The target was 6-carboxy-5,6,7,8-tetrahydropterin synthase from Fastidiosibacteraceae.

Target sequence: MIYRVEKYLDGFSTCFRQWNAEHSHCRFLHGYAISFRLHFAAKSLDQHNWVWDFGWLKDKNHTIDGMTAKEWFHYMFDHTVVLSQKDPALETFKALEQQGLLQLRTLPYFSCEGIAEFVLNTLNPLVQQHSDNRVTLFRVDVMENNKNLGAVEVDYAH

Starting nanobody, numbered sequentially along the chain: QVQLQESGGGLVQAGGSLRLSCAASGSIRNLLITDWDRQAPGKQRELVATITNSGNTNYADSVKGRFTISRDNAKNTVYLQMNSLKPEDTAVYYCNALVRLSSDELTEYWGQGTQVTVSS

Predicted starting complex, target first:
Amino acid sequence: MIYRVEKYLDGFSTCFRQWNAEHSHCRFLHGYAISFRLHFAAKSLDQHNWVWDFGWLKDKNHTIDGMTAKEWFHYMFDHTVVLSQKDPALETFKALEQQGLLQLRTLPYFSCEGIAEFVLNTLNPLVQQHSDNRVTLFRVDVMENNKNLGAVEVDYAH
Amino acid sequence: QVQLQESGGGLVQAGGSLRLSCAASGSIRNLLITDWDRQAPGKQRELVATITNSGNTNYADSVKGRFTISRDNAKNTVYLQMNSLKPEDTAVYYCNALVRLSSDELTEYWGQGTQVTVSS
């Protein structure tokens, strides 16, 4: 028997650009409300007949860089500027951060797939460890919400 | 048509070693959680060891320090190295895996089992 649950997280306001999109408006900084869907699976339930206790997101005993998982999501994706580590303008953005004008975060590469992969690779080992390898986080969906017009939306299909 | 095939079982003297293999064949995306279970005659099946796709491992208390689970991602194969074998390790050993076939398709597979017999 396979048991599955999903957790939806929203409320993240982030700003970013796709620096290598030379012929697209996506090369400029633009903002989205980003949301996540986390997919968990297990072959058995825990002692409370749950797949996973989502209180784990706020658990101070299981941290990422000293933060709960919920705090880590907000640290990375809420009121932040998220850029590729390969962005040629990184030093300019670091200077703006030193001036207190933005909160810079970097990823190996930028895309919805890149964000999803980064979240998955960060969280799954902890989910597995903290469940004694009973539970796996096997999929992360990232949605960039368009508020009304596609002019600020980069094209996302998952 | 995914299959799990166990191999490496046999007869060994107490104190000896064996290495079990569980090879996944067919079109799969990855193995998420792989268990080795065992069942001795007249006993309940028990979990022996687990390995996950992130490399995390777990062991039953009865085998800690003697057994090591590992994986070879390129071959979709999971191994159980069994050292310092005891007669109470005698059982049929089963491979069980939670397998991801596609983005949203999960399936559980069982192998047919391989006999391990430890003589005193």
């Amino acid at each position: 028997m396979i048991y599955r649950v999903e957790k939806y997280l929203d409320g993240f306001s982030t700003c970013f650009r796709q620096w290598n999109a030379e012929h697209s408006h996506c090369r400029f900084l633009h903002g989205y409300a980003i949301s996540f869907r986390l997919h968990f699976a297990a072959k058995s339930l825990d002692q409370h007949n749950w797949v996973w206790d989502f209180g784990w997101l706020k658990d101070k005993n299981h941290t990422i860089d000293g933060m709960t998982a919920k705090e880590w999501f907000h640290y990375m994706f809420d009121h932040t500027v998220v850029l590729s580590q390969k962005d040629p303008a990184l030093e300019t953005f670091k200077a703006l951060e030193q001036q207190g004008l933005l909160q810079l975060r970097t990823l190996p590469y930028f895309s919805c797939e890149g964000i999803a992969e980064f979240v998955l690779n960060t969280l799954n080992p902890l989910v597995q460890q903290h469940s004694d390898n009973r539970v796996t986080l096997f999929r992360v969906d990232v949605m960039e919400n368009n508020k009304n017009l596609g002019a600020v939306e980069v094209d996302y299909a998952h | 048509q995914v299959q799990l095939q166990e191999s490496g079982g046999g007869l060994v003297q107490a104190g000896g070693s064996l290495r079990l293999s569980c090879a996944a064949s067919g079109s799969i995306r990855n193995l998420l959680i792989t268990d080795w279970d065992r069942q001795a005659p007249g006993k309940q099946r028990e979990l022996v060891a687990t390995i996950t796709n992130s490399g995390n491992t777990n062991y039953a208390d009865s085998v800690k320090g003697r057994f090591t689970i590992s994986r070879d991602n390129a071959k979709n194969t999971v191994y159980l190295q069994m050292n310092s074998l005891k007669p109470e390790d005698t059982a049929v050993y089963y491979c069980n895996a939670l397998v991801r076939l596609s983005s949203d398709e999960l399936t559980e597979y069982w192998g047919q089992g391989t006999q391990v017999t430890v003589s005193s």

Every structure and outcome here reflects a computed view of the interface, not a laboratory measurement.

The first mutant carried Arg100→Leu in the binder's CDR3, where the arginine had rested against target Phe138 and hydrogen-bonded to its backbone. With this substitution, binding was predicted to strengthen, and the mutant became the incumbent, the best design so far and the basis for further changes. Leu100 only grazed target Phe138 and Glu153, while binder Asp104 lost its backbone hydrogen bond to target Arg4 and its salt bridge to Arg139. These losses do not explain the gain, though removing a positive charge near target arginines may have helped.

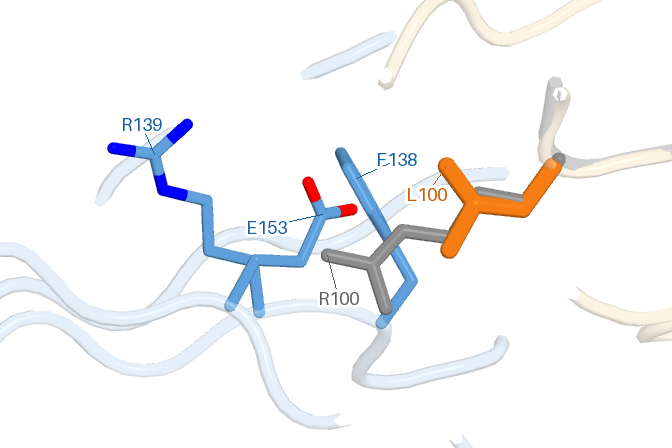
Arg100→Leu, with the old side chain gray, the new one orange, and target Phe138, Arg139 and Glu153 blue. These views use one predicted model apiece and draw its polar contacts as dashes; a bond that most other predictions lack is treated as absent in the text.

Next came Asn53→Leu in CDR2 and Leu98→Phe in CDR3. The asparagine had hydrogen-bonded to target Gln128, and Leu98 had lain against target Ile2 and Lys43. This mutant was predicted to be a far weaker binder than the incumbent. It could not be placed reliably on the target. Losing a polar partner or crowding the interface with an aromatic ring could each have been responsible.

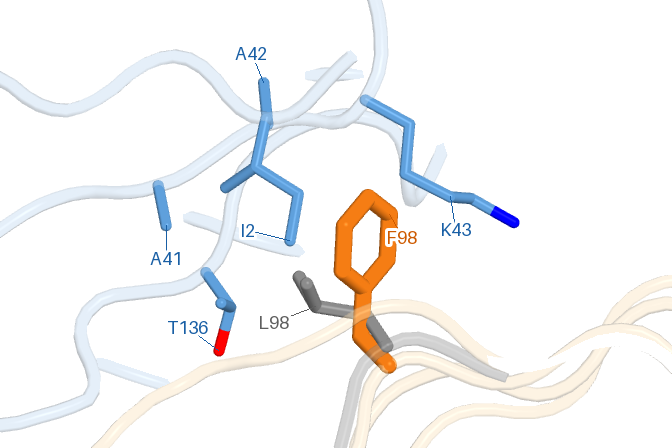
Leu98→Phe, overlaid on the earlier pose, with target Ile2, Lys43 and Thr136.

Asn30→Thr in CDR1 was combined with Ser54→Gly and Asn58→Gln in CDR2. Asn30 had brushed target Tyr156 and Ala157, Ser54 had touched target Pro125 and hydrogen-bonded to Gln128, and Asn58 had hydrogen-bonded to target Asn133. The predicted change in binding was a large decrease. No trustworthy pose emerged. Glycine would remove the serine hydroxyl and loosen the loop, but its effect was not isolated.

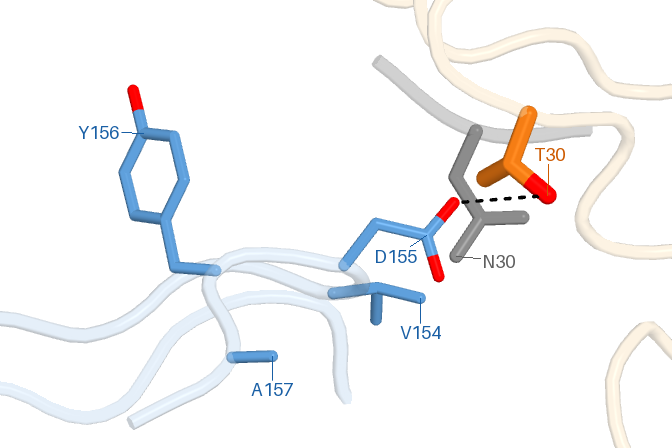
Asn30→Thr beside target Val154, Asp155, Tyr156 and Ala157.

Asn56→Ser in CDR2 and Glu108→Asp in CDR3 each shortened a side chain. Asn56 had hydrogen-bonded to the backbone of target Pro125, and Glu108 had leaned on target Ile2 and Lys43. With both applied, binding was expected to strengthen, and this became the incumbent. Asp108 kept the same partners, while Ser56 hydrogen-bonded to target Asn133. Binder Ile33 and Thr50 also engaged that asparagine, although binder Asn58 lost its bond to it and Leu98 slipped off target Lys43. A better fit around this target loop may explain the gain, but neither substitution was tested alone.

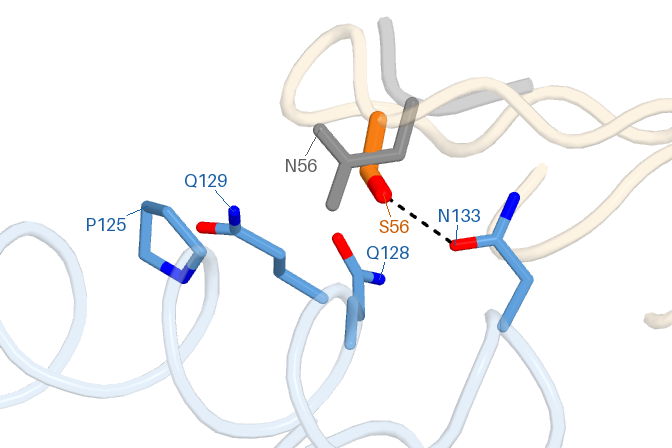
Asn56→Ser with target Pro125, Gln128, Gln129 and Asn133.

Thr50→Ile was paired with Ser54→Gly, both in CDR2. Thr50 had nestled against target Asn133 with a hydrogen bond, and Ser54 had met the target helix at Pro125 and Gln128. The mutant was modelled as a far weaker binder than the incumbent. Its position on the target was uncertain. Both substitutions removed hydroxyls that had bonded to target amides, a plausible cost on so polar a surface.

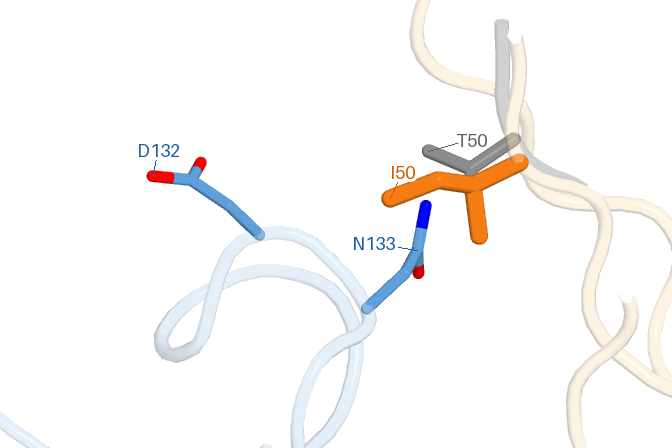
Thr50→Ile near target Asp132 and Asn133.

Another mutant combined Ser54→Thr with Ser103→Arg and Asp104→Asn. Ser54 had contacted target Pro125 and Gln128, whereas neither CDR3 residue had a steady partner in the incumbent. The computed change in binding was a decrease. Thr54 nevertheless kept the serine's contacts, Arg103 skimmed target Arg139, Asn104 made a backbone hydrogen bond to target Arg4, and binder Leu98 regained target Lys43. The contacts offered no clear reason for the decline.

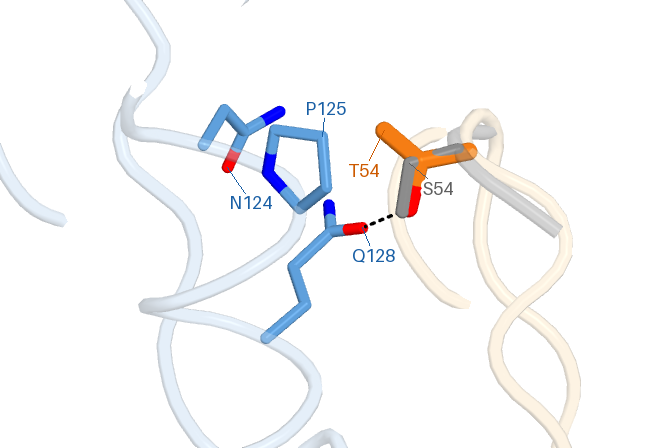
Ser54→Thr beside target Asn124, Pro125 and Gln128.

Ser103→Arg was then tried alone, replacing a serine with no lasting target contact. Binding was predicted to persist about unchanged, so the incumbent stayed. Arg103 lay against target Glu153 but also near the like charge of Arg139. Binder Asp104 regained its bonds to target Arg4, and Leu98 its contact with target Lys43. Attraction and repulsion may have roughly cancelled.

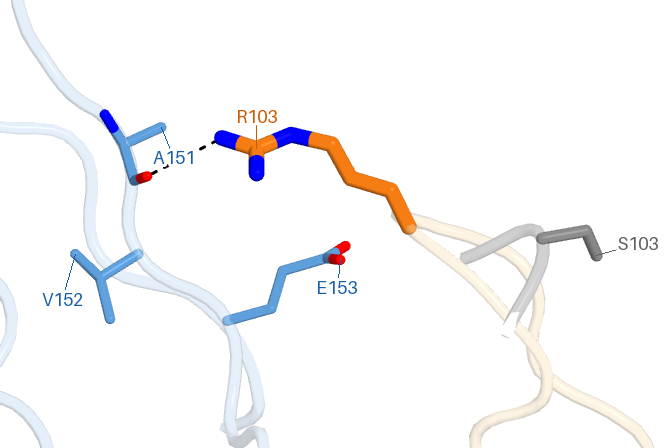
Ser103→Arg, with the old binder overlaid on the new pose, near target Ala151, Val152 and Glu153.

Ser54→Thr was also tried alone, adding a methyl group where the serine had met target Pro125 and Gln128. This mutant was predicted to be a far weaker binder than the incumbent. Thr54 kept the hydrogen bond but left Pro125, and binder Ile33 and Thr50 lost target Asn133, despite some gains elsewhere. The branched side chain may have shifted CDR2. Its predicted cost had been milder alongside the CDR3 substitutions, so context apparently mattered.

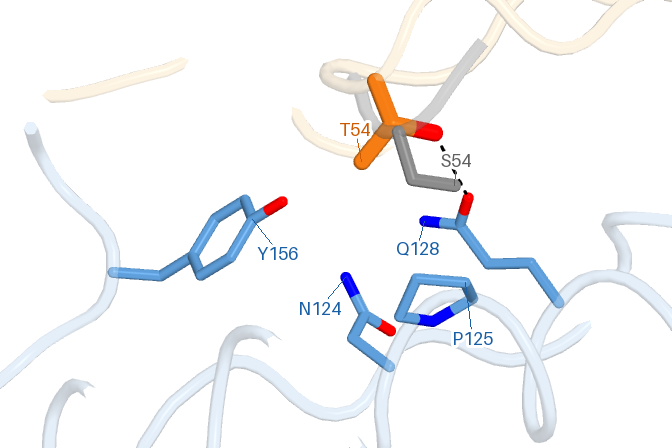
Ser54→Thr with target Asn124, Pro125, Gln128 and Tyr156.

Leu32→Phe, Ser54→Arg and Asp104→Arg enlarged a residue in each CDR. Leu32 had rested on target Thr136 and Ser54 on the target helix, while Asp104 had lacked a stable partner. The predicted effect on binding was a large decrease. No dependable pose was found. Arginine may have been too bulky at position 54, or repelled by target arginines at position 104, and the new ring could also have contributed.

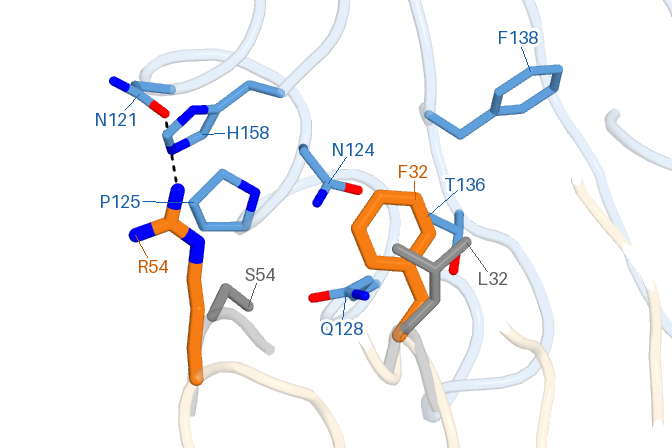
Leu32→Phe and Ser54→Arg with target Pro125, Gln128, Thr136 and Phe138.

Asn53→Ile and Ser54→Leu came with Glu105→Ala in CDR3. Both CDR2 residues had hydrogen-bonded to target Gln128, and Glu105 had just reached target Arg4. With these applied, binding was expected to weaken sharply. The binder had no convincing placement. Hydrocarbon side chains cannot hydrogen-bond to a glutamine, which suggests a cause without singling out a substitution.

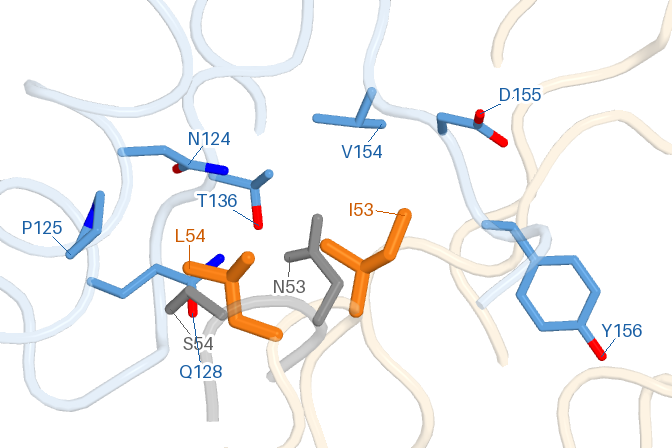
Ser54→Leu and Asn53→Ile near target Asn124, Pro125, Gln128 and Tyr156.

Ser54→Pro and Leu106→Ala altered separate patches: the serine had contacted target Pro125 and Gln128, and the CDR3 leucine had sat against target Ile2, Arg4 and Phe138. The mutant was computed to be a far weaker binder than the incumbent. Its pose was unresolved. Proline lacks a hydroxyl and constrains the backbone, while alanine gives up most of leucine's nonpolar surface, so either could have hurt.

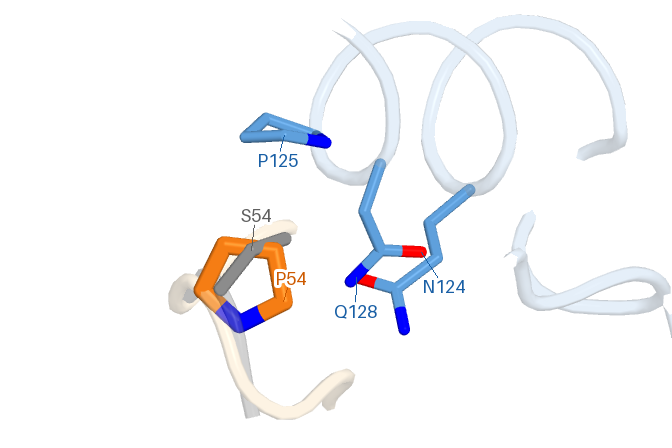
Ser54→Pro, overlaid on the earlier pose, with target Asn124, Pro125 and Gln128.

Asn58→Lys in CDR2 was joined by Ser103→Arg and Thr107→Gly in CDR3. Asn58 had lightly touched target Asp132 and Asn133, Ser103 had lacked a steady contact, and Thr107 had grazed target Ile2. The predicted change in binding was an increase, and all three passed into the new incumbent. Lys58 lay against target Asp132 and formed a salt bridge with it. Arg103 only brushed target Asp155, Gly107 still grazed target Ile2, and binder Leu98 recovered target Lys43. The new charge pair is the likeliest explanation, though the lysine was never tested alone.

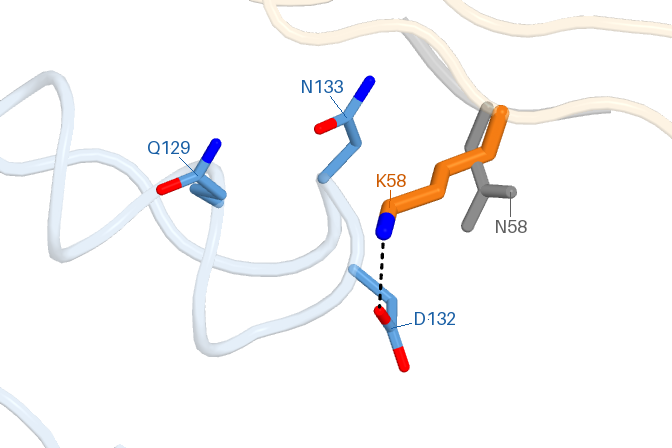
Asn58→Lys with target Gln129, Asp132 and Asn133.

Thr52→Trp in CDR2 and Asn96→Lys in CDR3 followed. Thr52 had fitted against target Gln128 and Asn133, hydrogen-bonding to the former, and Asn96 had hydrogen-bonded to target Lys43. With both applied, binding was predicted to weaken greatly. No reliable complex resulted. Tryptophan may have overfilled the threonine's space, and the new lysine may have been repelled by the target's.

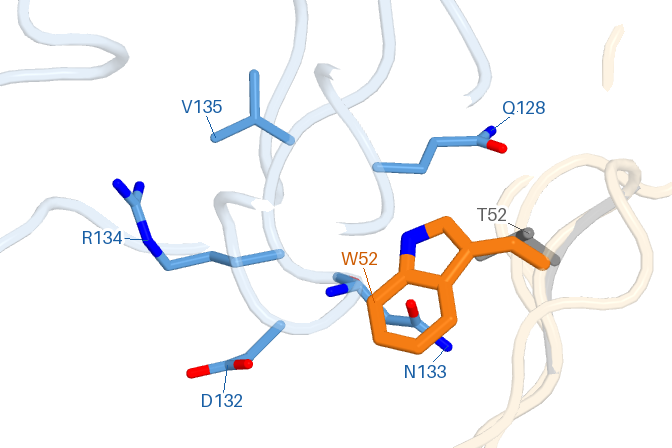
Thr52→Trp, overlaid on the earlier pose, with target Gln128, Asn133 and Arg134.

Ile33→Val trimmed a CDR1 side chain that had lain against target Asn133, Arg134 and Thr136. The mutant was about level with the incumbent in predicted binding and was not kept. Val33 made only glancing contact with target Gln128, Asn133 and Thr136, suggesting that the isoleucine's closer fit contributed little.

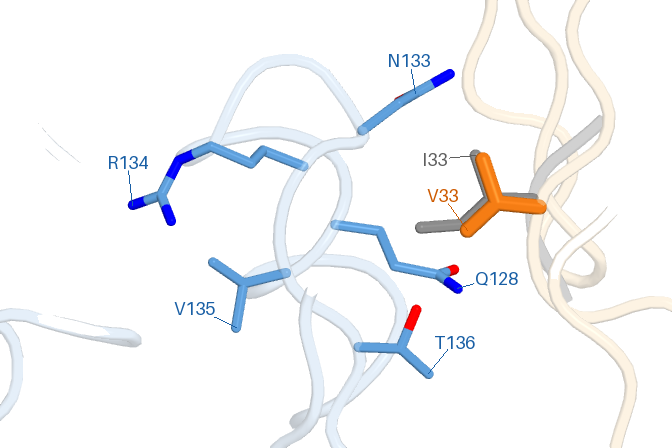
Ile33→Val near target Gln128, Asn133, Arg134 and Thr136.

Thr52→Glu and Thr57→Ser both fell in CDR2. Thr52 had hydrogen-bonded to target Gln128 and touched Asn133, which Thr57 had only skimmed. The modelled change in binding was a large decrease. Ser57 behaved much as before, but Glu52 moved its hydrogen bond to target Asn133. Binder Thr50 lost its bond to that residue, Ile33 its contact with it, and Ser54 its contact with target Pro125. The longer, charged side chain probably disturbed this polar network, outweighing contacts gained by binder Leu32 and Asp108.

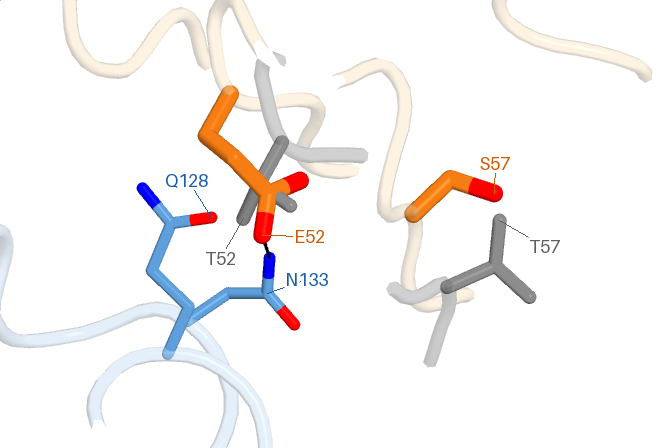
Thr52→Glu and Thr57→Ser with target Gln128 and Asn133.

Asp35→Gly in CDR1 accompanied Leu98→Val in CDR3. The aspartate had formed a salt bridge with target Lys43, and the leucine had touched target Ile2 and Lys43. Binding was expected to remain about the same, and the incumbent stood. Gly35 had no steady partner, Val98 kept only target Lys43, packing around target Asn133 thinned, and binder Lys58 lost its salt bridge. New bonds may have compensated: binder Asp108 formed a salt bridge with target Lys43, and Asn53 hydrogen-bonded to target Asn124.

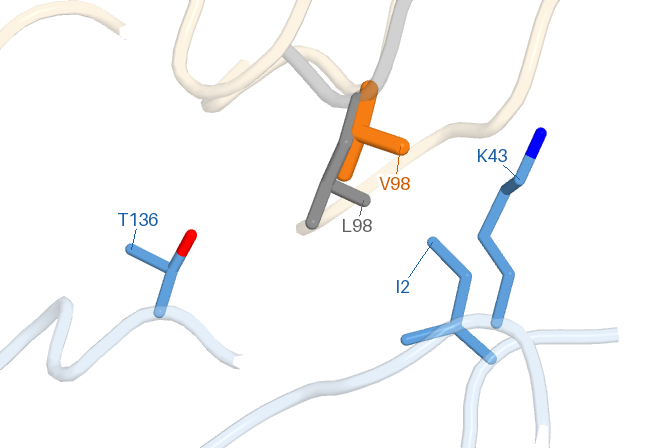
Leu98→Val beside target Ile2, Lys43 and Thr136.

Leu106→Phe put a ring where the CDR3 leucine had met target Ile2, Arg4 and Phe138. The mutant was predicted to be a weaker binder than the incumbent. Phe106 kept those partners and added target Ala41. However, binder Leu32 lost target Thr136, and binder Asp108 lost target Ile2 while gaining a salt bridge to Lys43. The ring may have improved its own reach at the expense of the wider fit.

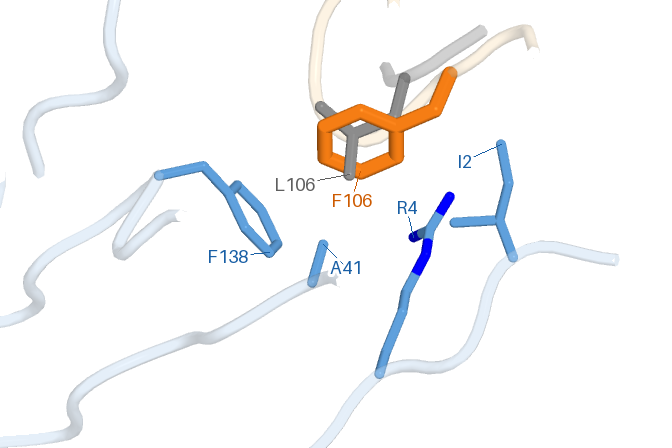
Leu106→Phe with target Ile2, Arg4, Ala41 and Phe138.

The best design overall carried Asn56→Ser, Asn58→Lys, Arg100→Leu, Ser103→Arg, Thr107→Gly and Glu108→Asp. It was predicted to bind far better than the starting nanobody, with a confidently modelled interface.

Final sequence: QVQLQESGGGLVQAGGSLRLSCAASGSIRNLLITDWDRQAPGKQRELVATITNSGSTKYADSVKGRFTISRDNAKNTVYLQMNSLKPEDTAVYYCNALVLLSRDELGDYWGQGTQVTVSS

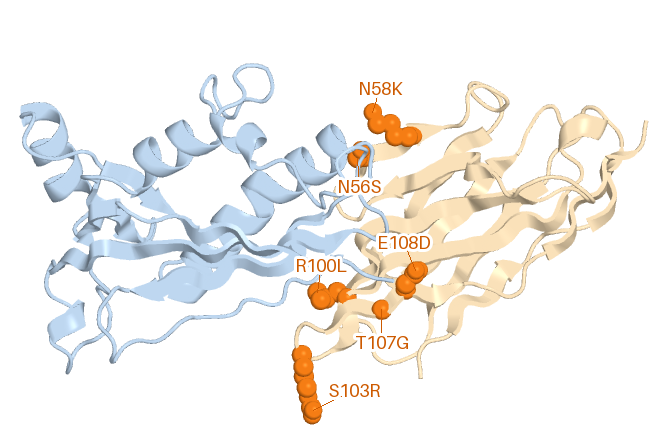
The whole final complex, with the target pale blue, the binder pale orange and side chains that differ from the start as orange spheres.

For this target, the predictions favor a CDR2 of compact polar side chains facing the helix at Pro125 and Gln128 and the loop at Asn133. Binder Thr50, Thr52, Asn53, Ser54 and Ser56 supply the hydrogen bonds, and Lys58 offers a positive charge to target Asp132. Serine is the preferred residue at binder position 54: every mutant that replaced it had weaker predicted binding, although only threonine was tested alone.

At the target patch formed by Ile2, Arg4, Lys43 and Phe138, the predictions favor aliphatic side chains at binder positions 98 and 106, with leucine preferred to phenylalanine at 106. Target Lys43 appears to want an acidic partner, whether binder Asp35 or Asp108, alongside neutral Asn96. Binder Leu32 and Ile33 cover target Thr136, with valine tolerated at 33, and leucine is favored over arginine at 100. The changes to avoid, mostly inferred from combined substitutions, are bulky or hydrophobic residues in the polar core of CDR2, glutamate at 52, glycine or proline at 54, and a positive charge facing target Lys43.